Student: The target is an archaeal DUF4258 domain-containing protein, with this sequence: MPEKERYKIAYLDIKEKRQVQELIKKLASEEHIGLDEHIYKDNRAYDRWGINPFQLFEFIQQILNNPEIIRKEVHDTEYFSTRYLCESESNDHIYPYVIGFQKSNQGLIVVITILNRKKKINLKR

The starting nanobody is: QLQLVESGGGLVQAGGSMRLSCAASRNIIQRIMGWHRQAPGKQRELVAKILFEFTEYADSVKGRFTISRDNTKNTVYLQMNSLKVEDTAVYYCAAYRPGGSPGYWGQGTQVTVSS

This is the structural model for those sequences.
Amino acid sequence: MPEKERYKIAYLDIKEKRQVQELIKKLASEEHIGLDEHIYKDNRAYDRWGINPFQLFEFIQQILNNPEIIRKEVHDTEYFSTRYLCESESNDHIYPYVIGFQKSNQGLIVVITILNRKKKINLKR
Amino acid sequence: QLQLVESGGGLVQAGGSMRLSCAASRNIIQRIMGWHRQAPGKQRELVAKILFEFTEYADSVKGRFTISRDNTKNTVYLQMNSLKVEDTAVYYCAAYRPGGSPGYWGQGTQVTVSS
Repeated sequence: MPEKERYKIAYLDIKEKRQVQELIKKLASEEHIGLDEHIYKDNRAYDRWGINPFQLFEFIQQILNNPEIIRKEVHDTEYFSTRYLCESESNDHIYPYVIGFQKSNQGLIVVITILNRKKKINLKR
Repeated sequence: QLQLVESGGGLVQAGGSMRLSCAASRNIIQRIMGWHRQAPGKQRELVAKILFEFTEYADSVKGRFTISRDNTKNTVYLQMNSLKVEDTAVYYCAAYRPGGSPGYWGQGTQVTVSS
């Protein structure tokens, strides 16, 4: 990665963190999850997460049960101007991803991108 | 909800070719789509599935069948070449639930391969 994207980090208090975490869990349990198609391009599921593309949705649904909200981002774009960088633990790794919420009758989580997984023992950046 | 309509089945001689189509009533771009088949007295089995550029095939049809899709028409295809009598079955189009199992089925189209 990482391409150095510019965006504004927005204020995010503990109350909003909890509300976003609960919304993620709720929508995930209802299978209201979308994946941006570029996640499937260029073998990213394998390269970044080591996951078979046919199983990626099931894996994402699973890790969205335990999201940690790392930061809130505001982008100068109409395509999900508000985004959340999230992380979820699974086995020996931490799986970072960026989401947005799409308006609909019932709401939809869209996973905008996935980032390289990290080993839990060494989280140095 | 999501409705699937198969077409293209019929009678064909062994060694021949046939193309099945499955029209979906809603957008299928992010869905796993598949073709399954059920021969008389047998269980329904996966033939092929597709998700974006990724495909998987049953060993018995690998190299002979090709699954594809046209997202502008919300349609999935199964091109069947080098047909064998044992390919005789009712072929069903399936759309998978986000969790990775088939959730929506068409009514099926009969394919009969004569020797």

Tutor: All the structures and effects on binding here are computed, and none is measured.

Student: Numbering sequentially along each chain, what do the binder mutations p.Phe52Pro, p.Glu56Ser and p.Pro98Arg do together?

Tutor: The mutant ranks lower than the start, which remains the template, our best design so far. In the template, Phe52 lies against target Glu37 and Tyr40, Glu56 against target Phe54, and Pro98 against target Phe57. The mutant cannot be placed reliably, so its contacts are unknown, and no single mutation can be blamed.

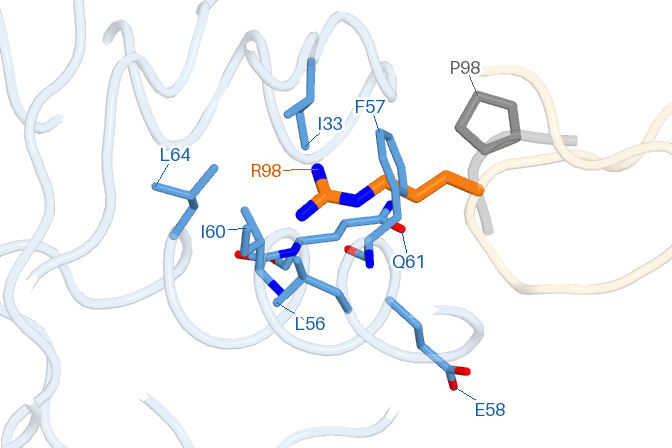
Mutation p.Pro98Arg laid onto the template's pose, with the old side chain gray, the new one orange, and target residues including Ile33, Phe57 and Gln61 blue. In every panel, a dashed line is a polar contact in that particular model; the text follows the consensus of the predictions, so the two can differ.

Student: What about p.Ile32Tyr, in CDR1?

Tutor: Predicted binding is weaker. Ile32 rests against target Phe54, and the larger tyrosine may not fit there, though without a dependable pose that is a guess.

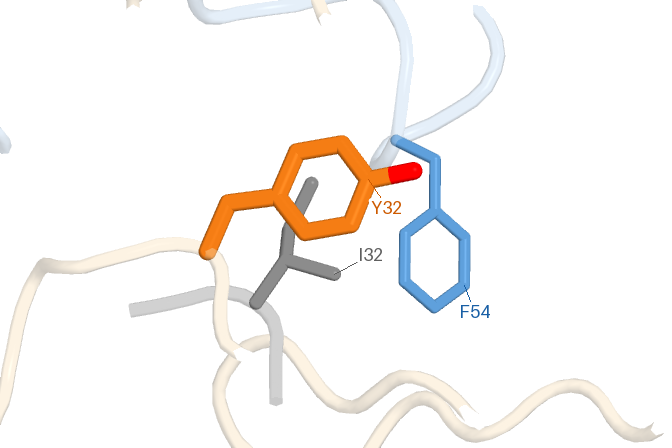
Mutation p.Ile32Tyr beside target Phe54.

Student: And p.Phe54Pro with p.Tyr96Ile and p.Pro98Arg?

Tutor: This combination ranks lower. The binder's own Phe54 meets target Tyr40, Pro53 and Phe54, Pro98 meets target Phe57, and Tyr96 has no consistent partner on the target. The mutant's placement is uncertain, and the three effects cannot be separated.

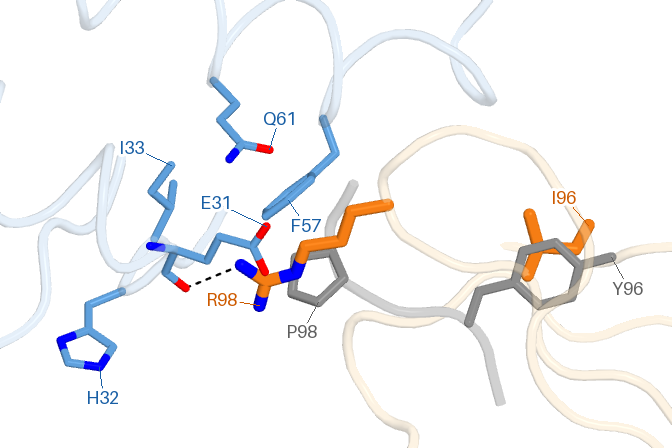
Mutations p.Pro98Arg and p.Tyr96Ile with target Glu31, Ile33, Phe57 and Gln61.

Student: How does p.Phe54Leu fare alone?

Tutor: It is less likely to bind, by the model. Leucine is still hydrophobic, but replaces the flat ring beside target Tyr40, Pro53 and Phe54 with a branched shape. No trustworthy pose emerges to explain the loss.

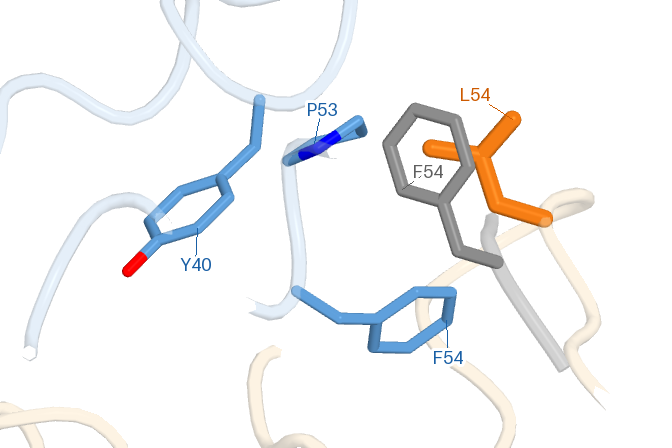
Mutation p.Phe54Leu near target Tyr40, Pro53 and Phe54.

Student: What happens with p.Phe54Ala, p.Pro98Phe and p.Gly99Ser?

Tutor: Predicted binding is far stronger, and this mutant becomes the template. In CDR3, where Pro98 met only target Phe57, Phe98 lies against target Glu31, Ile33, Phe57 and Gln61. Its backbone hydrogen-bonds to target Glu31 and to the backbone of target Glu58. Ala54 keeps target Pro53 and Phe54 but gives up Tyr40, while Ser99, like the glycine, only skims the surface.

Elsewhere, binder Arg31 gains a salt bridge to target Glu31, and binder Gln30 and Leu51 reach target Phe57. Binder Leu51 leaves target Tyr40, and binder Phe52 leaves target Glu37. The new ring plausibly helps by covering a hydrophobic patch, but the three mutations share the credit.

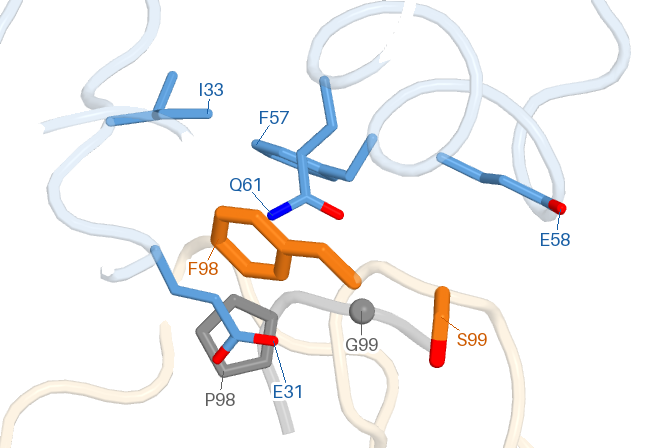
Mutations p.Pro98Phe and p.Gly99Ser with target Glu31, Ile33, Phe57, Glu58 and Gln61.

Student: On that template, what does p.Arg97Ser do?

Tutor: The modelled interaction gets weaker. Arg97 only grazes target Glu31, and serine makes no lasting contact. Opposite charges attract without close packing, so the arginine may contribute more than its contact suggests.

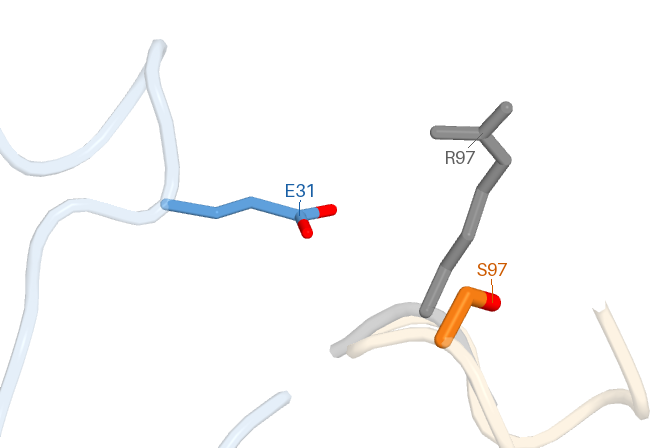
Mutation p.Arg97Ser near target Glu31.

Student: And p.Arg97Gly?

Tutor: That one ranks far lower. It also loses the charge and the light contact with target Glu31, so contacts do not explain the larger drop. Glycine may additionally loosen the loop that presents binder Phe98.

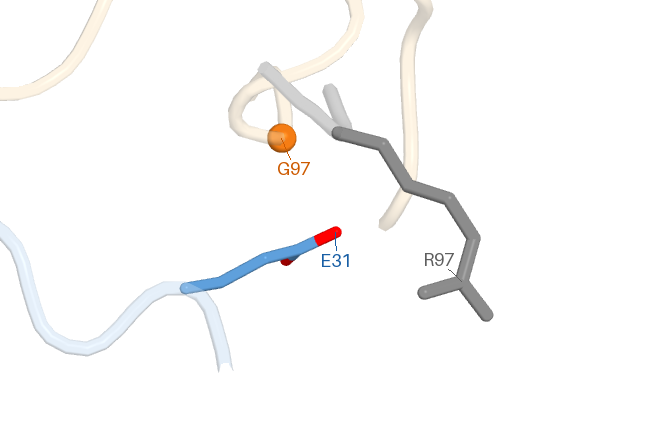
Mutation p.Arg97Gly near target Glu31.

Student: What does p.Ile32Gln give?

Tutor: It ranks higher, so Gln32 joins the template. Glutamine lies against target Phe54 as isoleucine did, and binder Phe98 loses its backbone hydrogen bond to target Glu58, so the contacts do not account for the gain. Perhaps a slim, flexible side chain with a polar tip suits this spot better than isoleucine or tyrosine.

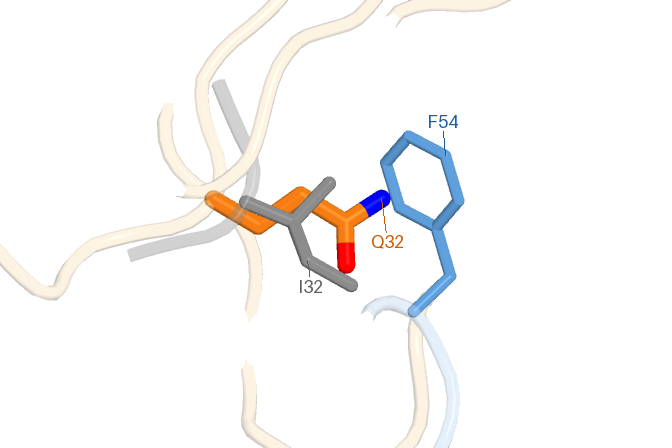
Mutation p.Ile32Gln beside target Phe54.

Student: Suppose p.Gln32Ile, p.Arg97Ser and p.Phe98Tyr come together?

Tutor: Predicted binding is much weaker. Ile32 still meets target Phe54, and Ser97 brushes target Glu31. Tyr98 keeps the phenylalanine's contacts and adds hydrogen bonds to the target backbone at Ile33 and Glu58, while binder Gln30 gains target Gly34. Those additions do not explain a drop. Ile32 and Ser97 are each the poorer choice in earlier comparisons, so tyrosine's own effect remains unknown.

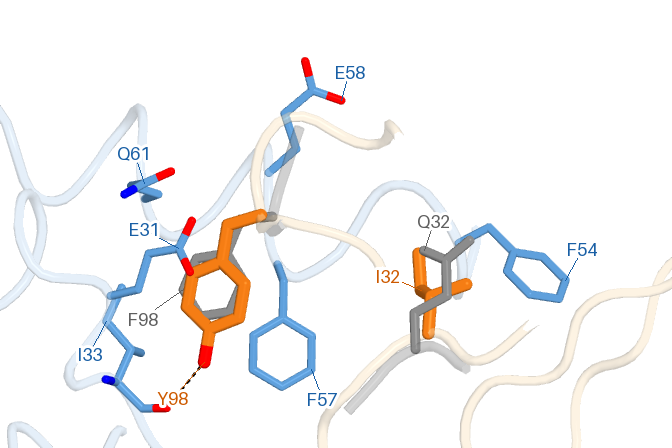
Mutations p.Phe98Tyr and p.Gln32Ile with target Glu31, Ile33, Phe54, Phe57 and Glu58.

Student: What about p.Leu51Phe, in CDR2?

Tutor: The mutant ranks far below the template. Leu51 sits against target Phe54 and Phe57. Phenylalanine keeps both and reaches target Pro53 and Leu56, but binder Phe52 loses target Phe57. The bigger ring may be crowding its neighbour out.

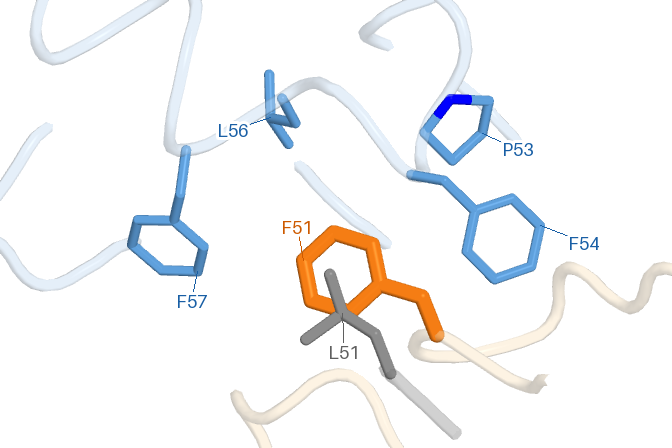
Mutation p.Leu51Phe with target Pro53, Phe54, Leu56 and Phe57.

Student: How does p.Gln30Asn compare?

Tutor: By the model, it is far less likely to bind. Gln30 hydrogen-bonds to the backbone of target Leu35 and lies against that residue and target Phe57. Asn30 touches target Gly34 and Phe57, with no such bond. It carries the same amide on a chain one carbon shorter, which probably leaves it out of reach.

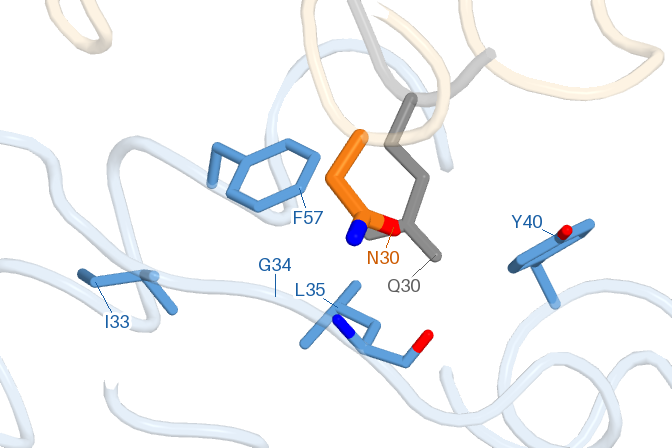
Mutation p.Gln30Asn with target Gly34, Leu35 and Phe57.

Student: And p.Phe52Met?

Tutor: The modelled interaction gets much weaker. Phe52 spans target Tyr40 and Phe57, whereas methionine retains only Tyr40. A flexible hydrophobic chain seems a poor substitute for a broad ring between these aromatic residues.

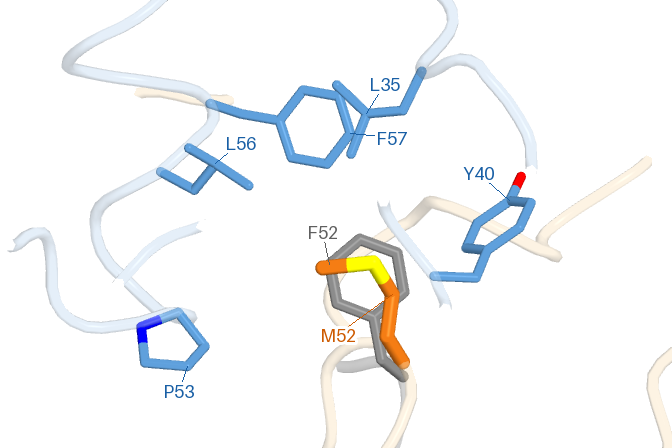
Mutation p.Phe52Met with target Tyr40, Pro53, Leu56 and Phe57.

Student: What does p.Phe98Lys do?

Tutor: It ranks far lower. Lys98 keeps target Phe57 but loses target Glu31, Ile33 and Gln61, including the hydrogen bond to Glu31. The binder also shifts: its Gln30, Leu51 and Phe52 all leave target Phe57, with Leu51 moving onto target Tyr40 and Phe52 onto target Glu37. This resembles the starting contacts, suggesting that the ring at 98 helps seat the other loops.

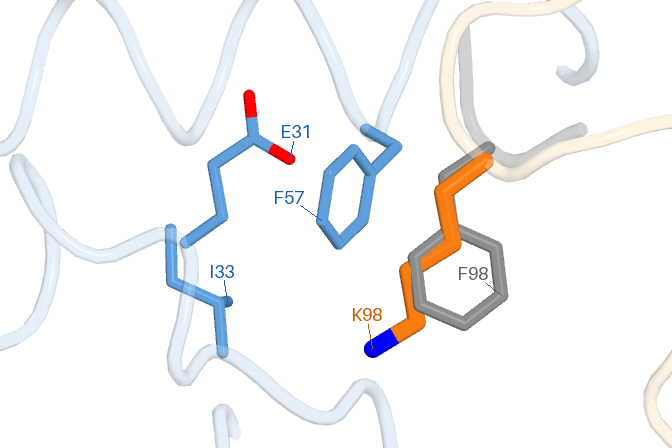
Mutation p.Phe98Lys, with the template laid onto the mutant's pose, near target Glu31, Ile33 and Phe57.

Student: What about p.Ile50Val?

Tutor: Predicted binding is essentially unchanged, and the template keeps Ile50. Either side chain makes only glancing contact with target Phe54, so trimming a carbon probably matters little.

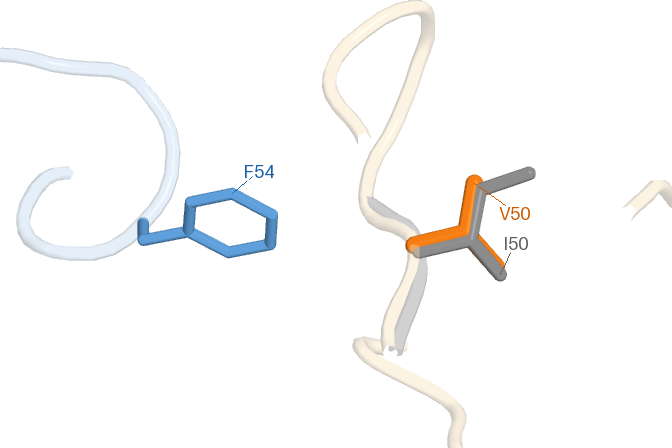
Mutation p.Ile50Val near target Phe54.

Student: And p.Leu51Ile?

Tutor: The modelled interaction gets stronger, and Ile51 is carried forward. It keeps target Phe54 and Phe57 and adds target Pro53, while binder Phe52 gains target Pro53 and Leu56. Isoleucine is the size of leucine but branches nearer the backbone. Since phenylalanine here also reaches Pro53, the advantage may lie in leaving room for the neighbouring ring.

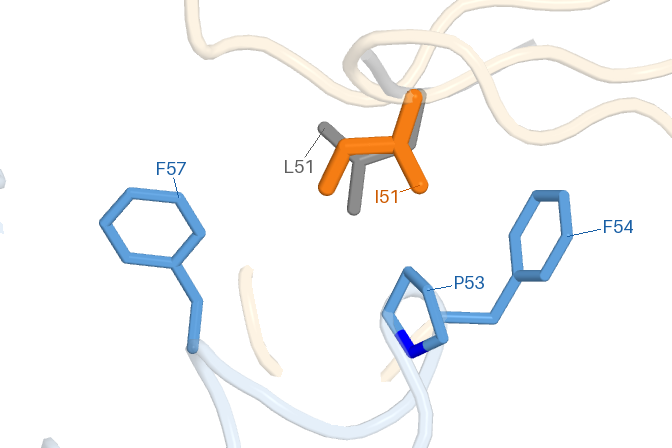
Mutation p.Leu51Ile with target Pro53, Phe54 and Phe57.

Student: How do p.Lys49Ile, p.Ile51Phe and p.Arg97Asn fare together?

Tutor: They rank far lower. In the template, Lys49 lies along target Phe54, Ile51 covers target Pro53, Phe54 and Phe57, and Arg97 grazes target Glu31. The mutant has no reliable pose to compare. Earlier results make the changes at 51 and 97 suspect, but nothing isolates the one at 49.

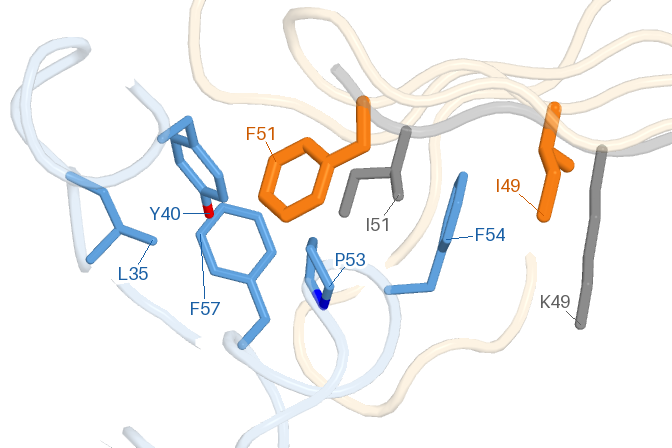
Mutations p.Ile51Phe and p.Lys49Ile with target Tyr40, Pro53, Phe54 and Phe57.

Student: What happens with p.Phe52Ile?

Tutor: Binding is predicted to be far weaker. Phe52 now contacts target Tyr40, Pro53, Leu56 and Phe57, and isoleucine holds only Tyr40, although binder Gln30 gains target Gly34. As with methionine, hydrophobicity without the ring's reach appears insufficient.

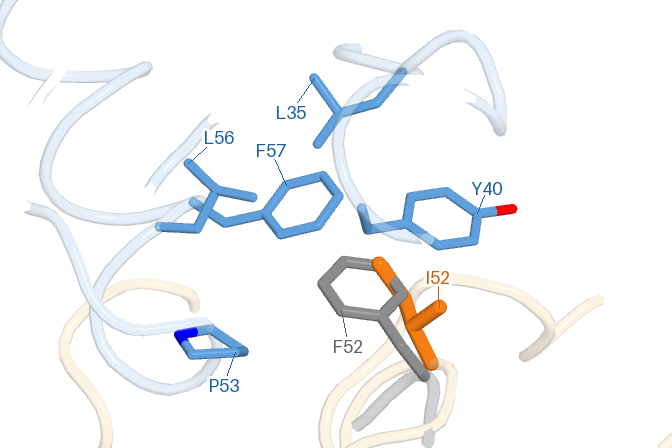
Mutation p.Phe52Ile with target Tyr40, Pro53, Leu56 and Phe57.

Student: What does p.Gln30Asn do on the current template?

Tutor: Again it ranks far lower. Asn30 keeps target Phe57 but loses target Leu35 and Tyr40, along with the hydrogen bond to the Leu35 backbone. Binder Phe52 also slips off target Pro53. The same outcome on two templates supports the idea that glutamine's length matters.

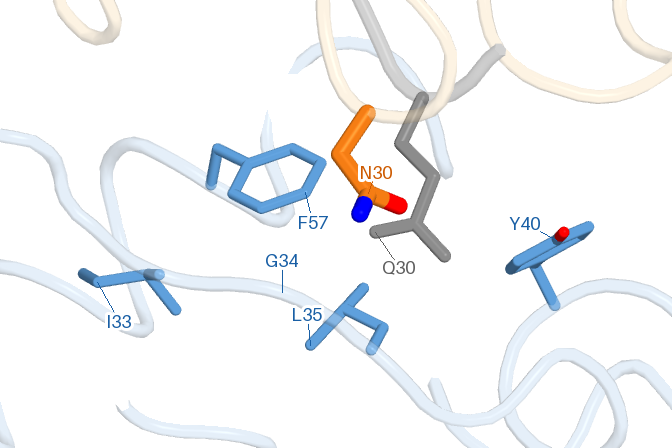
Mutation p.Gln30Asn with target Leu35, Tyr40 and Phe57.

Student: And p.Phe98Arg?

Tutor: The model makes it much less likely to bind. Arg98 touches target Phe57 and hydrogen-bonds to the backbone of target Ile33, but loses the phenylalanine's other contacts. The salt bridge from binder Arg31 to target Glu31 disappears, and binder Phe52 leaves target Pro53 and Leu56. Like lysine, a long charged chain seems unable to replace the ring.

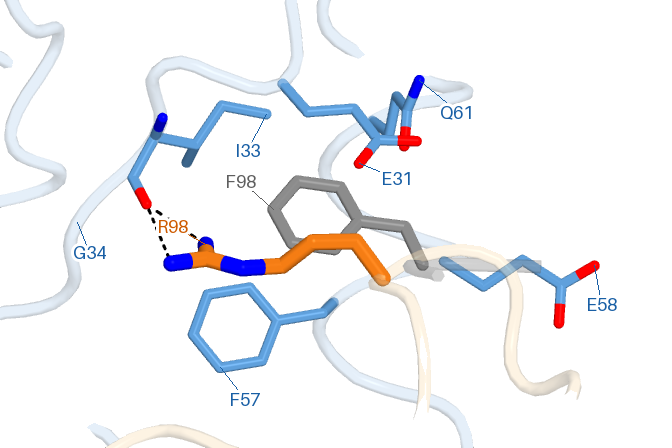
Mutation p.Phe98Arg with target Glu31, Ile33, Phe57 and Gln61.

Student: Which design ranks highest overall?

Tutor: The template carrying p.Ile32Gln, p.Leu51Ile, p.Phe54Ala, p.Pro98Phe and p.Gly99Ser. It ranks far above the start, and its interface is predicted with confidence. Its sequence is: QLQLVESGGGLVQAGGSMRLSCAASRNIIQRQMGWHRQAPGKQRELVAKIIFEATEYADSVKGRFTISRDNTKNTVYLQMNSLKVEDTAVYYCAAYRFSGSPGYWGQGTQVTVSS

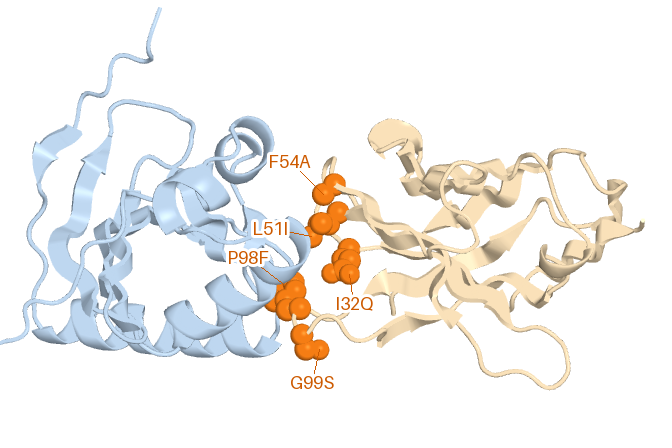
The whole final complex, with the target pale blue, the binder pale orange, and side chains that differ from the start as orange spheres.

Student: So what does this target want from a binder?

Tutor: The predictions favor covering the target's hydrophobic helical surface of Tyr40, Pro53, Phe54, Leu56 and Phe57, with all three binder loops converging on Phe57. Three binder positions appear to carry most of the interface. Phenylalanine at 98 spans target Ile33 and Phe57, phenylalanine at 52 bridges target Tyr40 and Phe57, and glutamine at 30 is long enough to hydrogen-bond to the backbone of target Leu35.

Around these, the predictions favor isoleucine at 51, glutamine at 32 and arginine at 97. Binder Ala54 and Ser99 are supported only in company with Phe98. The salt bridge from binder Arg31 to target Glu31 and the contacts of binder Lys49 and Glu56 with target Phe54 belong to the best interface, though no single mutation tests them.

The predictions argue against lysine or arginine at 98, methionine or isoleucine at 52, a shorter amide at 30, bulky rings at 32 or 51, and serine or glycine at 97. They favor side chains whose length and shape let their neighbours stay seated, even over ones that make extra contacts of their own.